Mutations in a minibinder against a THUMP domain-containing protein

The binder covers an exposed strand edge, the helix beside it and several nearby loops on a THUMP domain-containing protein from the TACK group of archaea. This surface mixes hydrophobic patches with many charged side chains. All structures and binding effects described here are predicted by computation, and none has been measured.

Target sequence: MIEDFNLLATTARGNERAMCNELYFLLKDNLQDAEAKTSKTKVRGLIVAKTALEPVGVMEKLRCILTEQPYAFRYALRIVPIERVVPTELEAIKMAAAELAAEKIFEGQSFRVTVEKRFTEIHSKDIIEAAVGDITAKVDLHNPDWIIQIEVLGSLTGVSVIKPSDVLAVVKEKML

Starting binder, 75 residues: MSEEELGEVVGASINYVYDPDDEEYDSFEFYALGKKDGKVVFTVSEKARFPVENSREEADKAFEAFLDKVDELAQ

Predicted structure:
Amino acid sequence: MIEDFNLLATTARGNERAMCNELYFLLKDNLQDAEAKTSKTKVRGLIVAKTALEPVGVMEKLRCILTEQPYAFRYALRIVPIERVVPTELEAIKMAAAELAAEKIFEGQSFRVTVEKRFTEIHSKDIIEAAVGDITAKVDLHNPDWIIQIEVLGSLTGVSVIKPSDVLAVVKEKML
Amino acid sequence: MSEEELGEVVGASINYVYDPDDEEYDSFEFYALGKKDGKVVFTVSEKARFPVENSREEADKAFEAFLDKVDELAQ
């Protein structure tokens, strides 16, 4: 598995290889990333990628492709940009979330924490509390300006502070 | 008295519960944490199972419904 990934994608169980090929083609051929890499993970239905492009900016480009060529997305269900990869440890998660939040969340803006976890015995309460840390911004569950996104993959955790629109919900967006 | 005093949902999680022997269903656990003034004021959890064919899509819909229920409790 790629350990320095900056994209995470979900697909139906059993489609992991096809999803890797699909995302690789999108990055390399559509977006001209000659160094794109994709790999399966130990989690069924989950793959990761490394793009040389800026991962949050890539999401807008992927959305444009989805609008213009929806048939290019046959396996992807959800694609998420990852800004930091850290060991799955509460202090590492806290530090990464705090660093990104300080850089992005300004006065008057709101946030929420969203955690997806796989293959960890760390309780959700502890992960959420670590990600919130000492952030004093307003919390808004449904209409946040920012999501502190925590993606736990066993011993590695992806951390991002992103807008709700920075996640590509492929099936939902295809039906629009 | 004031619902503004009940606390805010600071975060939620979806846990993918992997069972290598279950070829038909994927299982998920939803969790939400409410805090006020640095103290936990509520927690909510829910379990769900969906057939593998559309489990991620169904889980995402169920998670949105779970968040709606949690938000109602906070308000």

The binder's first strand pairs with the target's edge strand through backbone hydrogen bonds to V113, V115 and K117. Its second strand lies against the target helix bearing S124, K125, I128 and E129, while its own helix reaches from target L77 to L141 and H142. Each variant is made from the current lead, initially the starting design, and compared with it.

Variant 1. V52W enlarges a binder loop residue that rests against target R13. The modelled interface is essentially unchanged, and the mutation is not kept. Tryptophan lies against the same arginine, and binder Y31 picks up target H123. The larger ring appears to fit without offering an advantage.

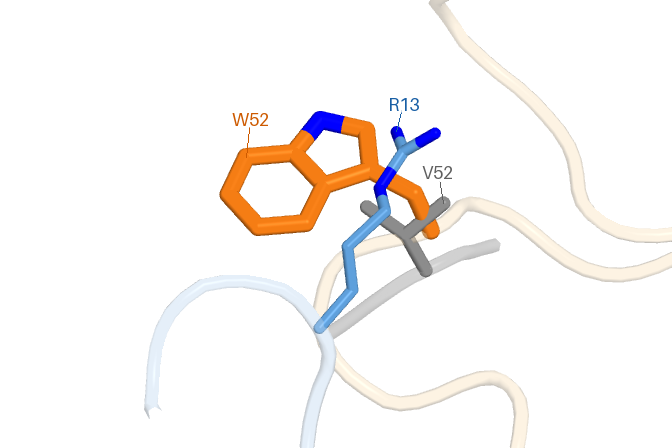
V52W beside target R13, with the old side chain in gray, the new one in orange and the target in blue. These views use one predicted model apiece and draw its polar contacts as dashes; the discussion ignores those that don't recur across predictions.

Variant 2. E23R reverses the charge of a binder loop residue that forms a salt bridge with target R13. The modelled interface holds level, so the current lead stays. The new arginine only grazes R13, while binder D68 meets target H142. The lost bridge seems dispensable, perhaps because it is exposed to water.

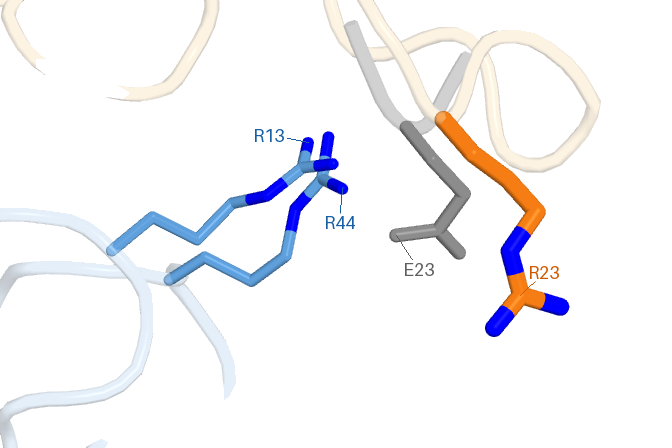
E23R with target R13 and R44.

Variant 3. F63Y adds a hydroxyl to a ring on the binder helix that packs against target T114. The modelled interface deteriorates, and phenylalanine is retained. Tyrosine hardly reaches T114, and although binder V70 gains target L141, the backbone hydrogen bond from binder V10 to target V113 disappears. The hydroxyl may be hard to accommodate so near the paired strands.

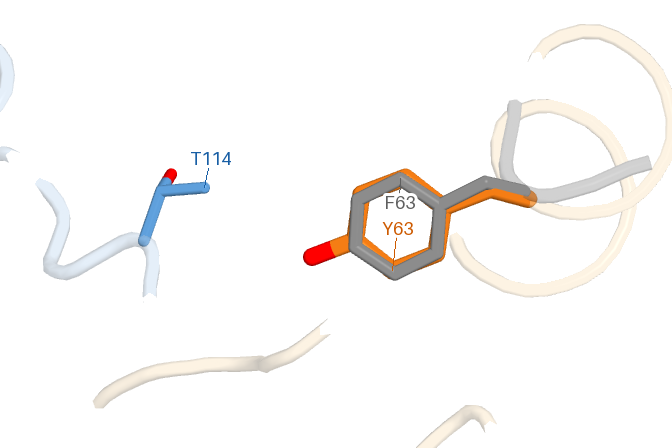
F63Y with target T114.

Variant 4. E23D shortens the binder's acidic partner for target R13. No appreciable change follows in the modelled interface, and the variant is set aside. Aspartate makes no lasting contact with the target, again suggesting that this salt bridge contributes little.

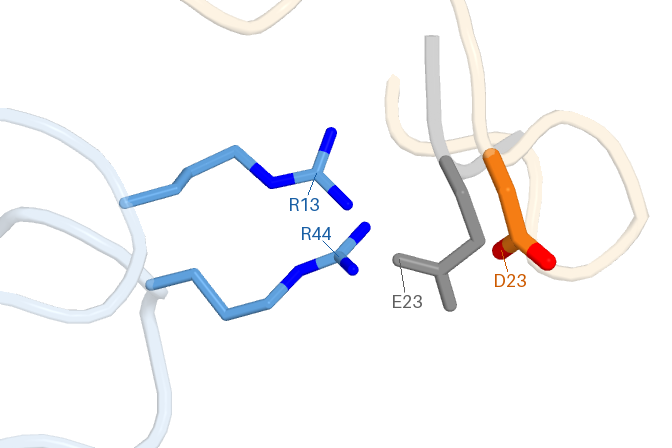
E23D with target R13 and R44.

Variant 5. E23Y replaces the same binder glutamate, paired with target R13, with an aromatic residue. The modelled interface is about as before, and glutamate stays. Tyrosine merely brushes R13. Acidic, basic and aromatic side chains thus fare alike here, as would be expected of a peripheral position.

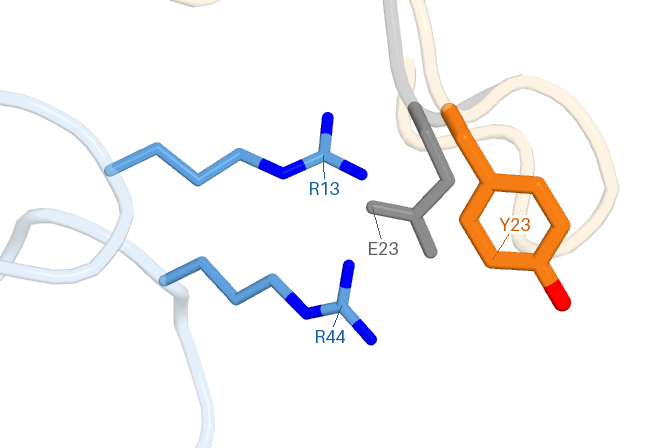
E23Y with target R13 and R44.

Variant 6. E8D shortens a residue in the binder's first strand that has only a glancing contact with target V139. The modelled interface neither improves nor deteriorates, leaving the current lead in place. Aspartate settles against V139, and binder V70 against target L141, but these contacts apparently add little.

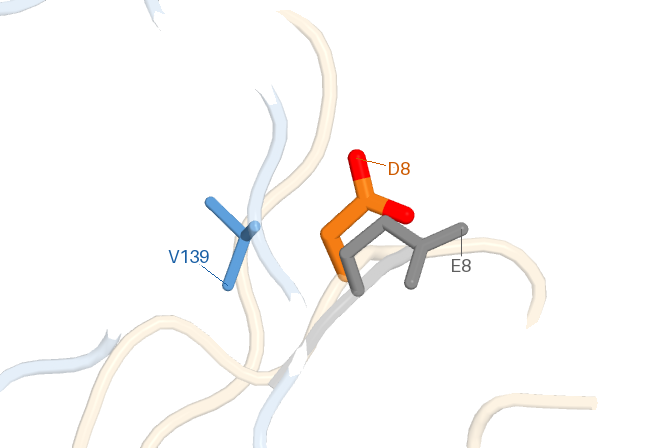
E8D with target V139.

Variant 7. L33I moves the branch point of a side chain on the binder's second strand that lies against target K125 and I128. This time the modelled interface deteriorates, so leucine remains. Isoleucine keeps both partners, but binder Y31 loses them, and binder K35 loses its salt bridge to target E129. New contacts from binder N15, V40 and V70 do not compensate. Branching next to the backbone may shift how this strand meets the target helix.

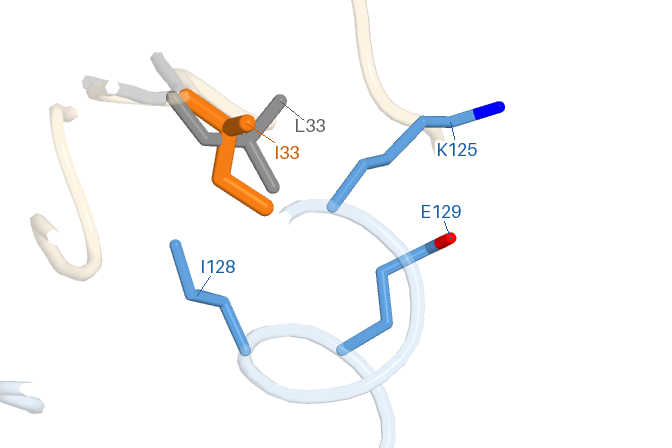
L33I with target K125, I128 and E129.

Variant 8. I14L alters a residue in the binder's first strand that packs against target E116 and makes backbone hydrogen bonds with V115 and K117. The modelled interface improves, and this variant becomes the current lead. Leucine preserves the hydrogen bonds but gives up the E116 contact. Elsewhere, binder Y31, L33 and D68 gain target H123, E129 and H142, respectively. Leucine may let the binder seat better overall, though its own contacts do not explain the gain.

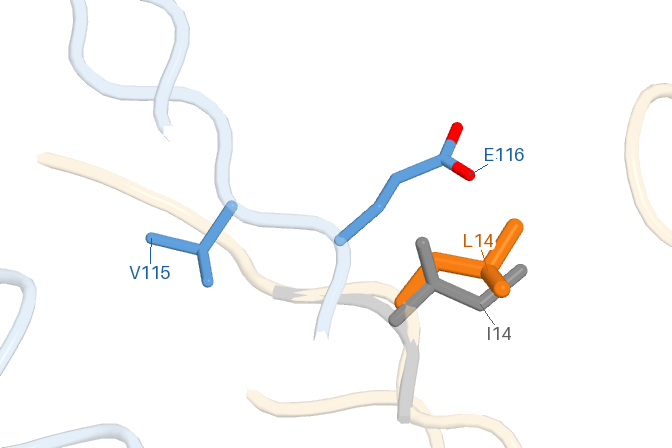
I14L with target V115 and E116.

Variant 9. E24S removes a negative charge from a binder loop residue that only skims target R13. The modelled interface deteriorates, and the mutation is dropped. Serine has the same marginal contact, so the contacts offer no explanation. An effect on loop shape or longer-range attraction is possible.

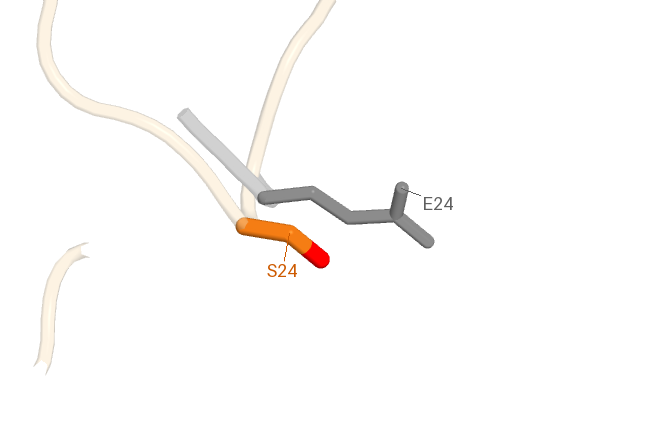
E24S, with no target residue close enough to be drawn.

Variant 10. V10I enlarges a residue in the binder's first strand that packs against target V132 and shares a backbone hydrogen bond with V113. The modelled interface stays much the same, and valine is kept. Isoleucine maintains both interactions and also reaches target I128 and V139. This hydrophobic patch seems to accept either side chain.

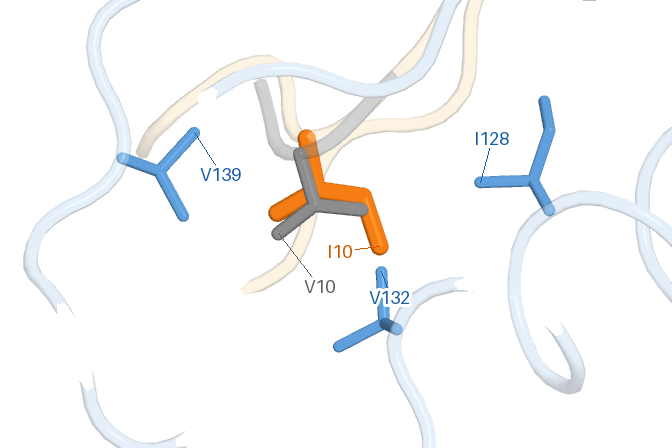
V10I with target I128, V132 and V139.

Variant 11. Y31K puts a flexible, positive side chain on the binder's second strand, in place of a ring covering target H123, S124, K125 and I128. The modelled interface deteriorates sharply, and tyrosine stays. Lysine retains only a faint contact with S124, a loss not offset by gains at binder E8, F63 and V70. It probably cannot replace the ring's broad surface, and its charge may be unwelcome near target K125.

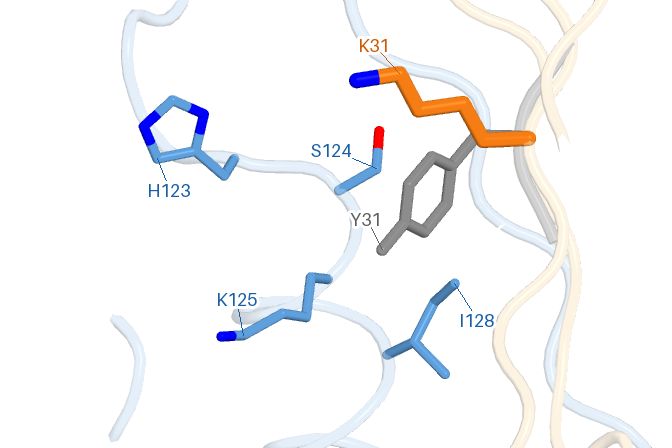
Y31K with target H123, S124, K125 and I128.

Variant 12. S13L replaces a small polar residue in the binder's first strand that touches target V115 and hydrogen-bonds to S124. The result is a deterioration of the modelled interface, and serine is retained. Leucine contacts target V115, K117, S124 and I128, but the hydrogen bond is gone and binder Y31 loses target H123. Extra bulk appears to be a poor trade for a well-placed hydroxyl.

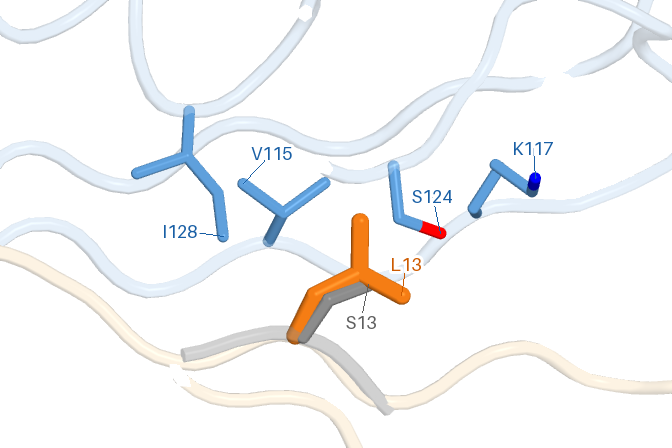
S13L with target V115, K117, S124 and I128.

Variant 13. Y16F removes the hydroxyl from a ring in the binder's first strand, at a residue that packs against target R118 and makes a backbone hydrogen bond with K117. The modelled interface improves, and Y16F joins I14L in the current lead. Phenylalanine keeps both interactions and adds packing against target E116, which binder L14 now also touches. The less polar ring may fit more closely along the carbon portions of these charged side chains.

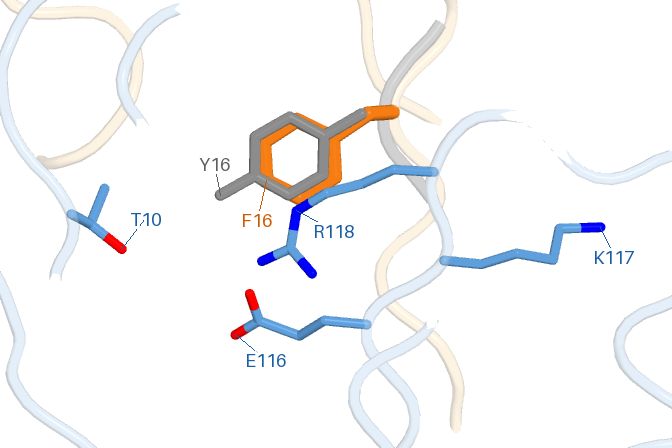
Y16F with target T10, E116, K117 and R118.

Variant 14. L14E introduces an acid where the binder's leucine lies against target E116 and forms backbone hydrogen bonds with V115 and K117. A large deterioration of the modelled interface follows, so leucine stays. Glutamate sits near the like-charged E116, and the bond to K117 is lost. Binder Y31 also loses target I128, and binder R56 loses target T10 and L77. Charge repulsion probably disturbs the strand pairing, with effects across the site.

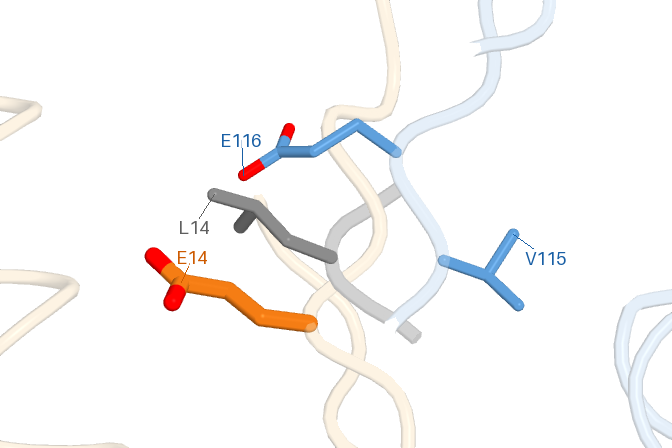
L14E with target V115 and E116.

Variant 15. Y31W enlarges the binder ring that spans target H123, S124, K125 and I128. The modelled interface deteriorates, and the current lead is unchanged. Tryptophan packs against S124 alone. Binder V40 gains target E129, but binder K35 loses its salt bridge there, and binder L14 leaves target E116. Together with Y31K, this suggests that the site depends on tyrosine's particular size and shape.

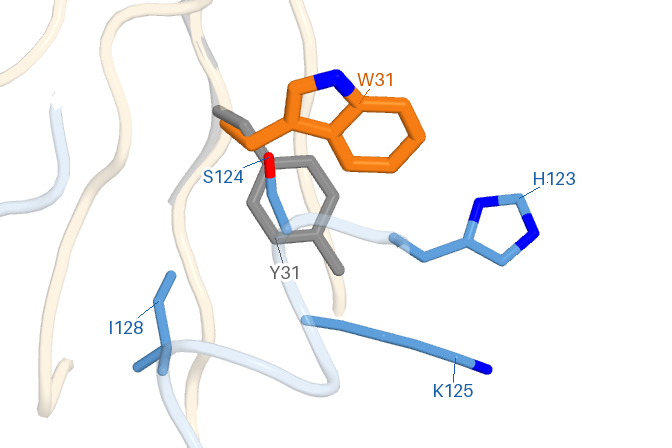
Y31W with target H123, S124, K125 and I128.

Variant 16. N15D adds a negative charge to a residue in the binder's first strand that packs against target K117 and, in the current lead, hydrogen-bonds to S124. The modelled interface shows little net change, and asparagine is kept. Aspartate preserves both contacts and forms a salt bridge with K117. However, binder L14 loses target E116, and binder Y31 loses target K125 and I128, which may cancel the benefit.

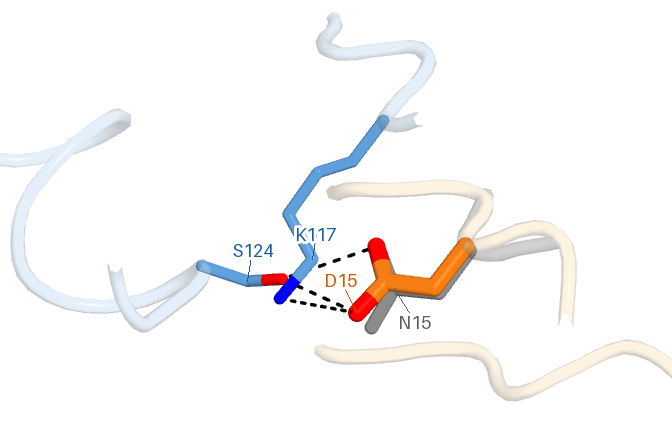
N15D with target K117 and S124.

Variant 17. E8D is tested again, now alongside I14L and Y16F, where the binder's glutamate still only grazes target V139. Once more the modelled interface holds steady, and the mutation is not adopted. Aspartate packs against V139 as before, so either acid seems adequate.

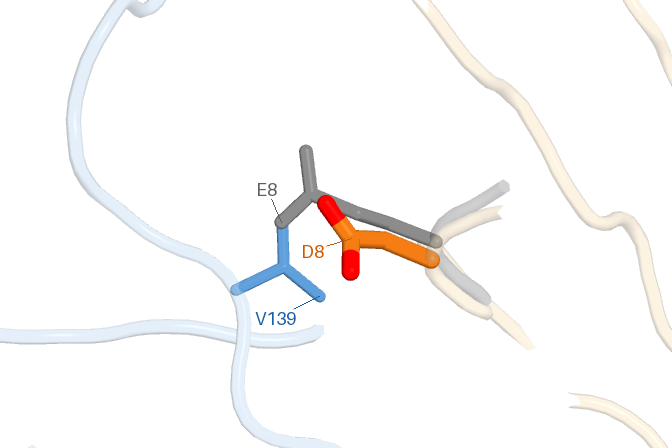
E8D with target V139.

Variant 18. L67E places an acid on the binder helix where leucine packs against target L141. The modelled interface improves, and the mutation is carried forward. Glutamate trades that packing for a salt bridge with target R112. Binder V40 gains target K125 as binder L33 loses it, and a backbone hydrogen bond between binder D22 and target R13 disappears. The new charge pair probably outweighs these losses, especially as binder V9 and D71 still cover target L141.

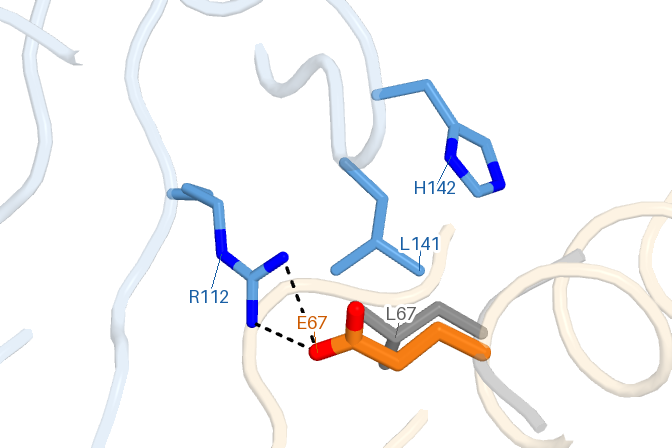
L67E with target R112, L141 and H142.

The best design overall is I14L+Y16F+L67E. Its modelled interface is greatly improved over the start and is predicted with confidence.

Final sequence: MSEEELGEVVGASLNFVYDPDDEEYDSFEFYALGKKDGKVVFTVSEKARFPVENSREEADKAFEAFEDKVDELAQ

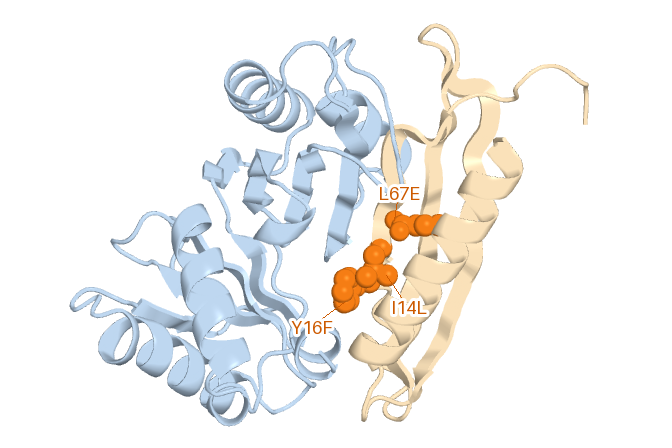
The final complex, with the target in pale blue, the binder in pale orange and the side chains that differ from the start as orange spheres.

For this target, the predictions favor a binder strand whose positions 10, 12, 14 and 16 pair with the backbone of target V113, V115 and K117. Along that strand, they favor valine or isoleucine at 10 near target V132, a small hydrogen-bonding serine at 13 facing target S124, and leucine at 14 and phenylalanine at 16 over target E116. Against the target helix, the preferred binder residues are Y31 and L33, with K35 opposite target E129. On the binder helix, phenylalanine is preferred at 63 and glutamate at 67, within reach of target R112.

Binder positions 8, 15, 23 and 52 tolerate the substitutions tested, and added contacts alone do not ensure stronger predicted binding. The predictions argue against an acid at binder position 14, leucine's bulk at 13, lysine or tryptophan at 31, isoleucine at 33, a ring hydroxyl at 16 or 63 and, for unclear reasons, serine at 24.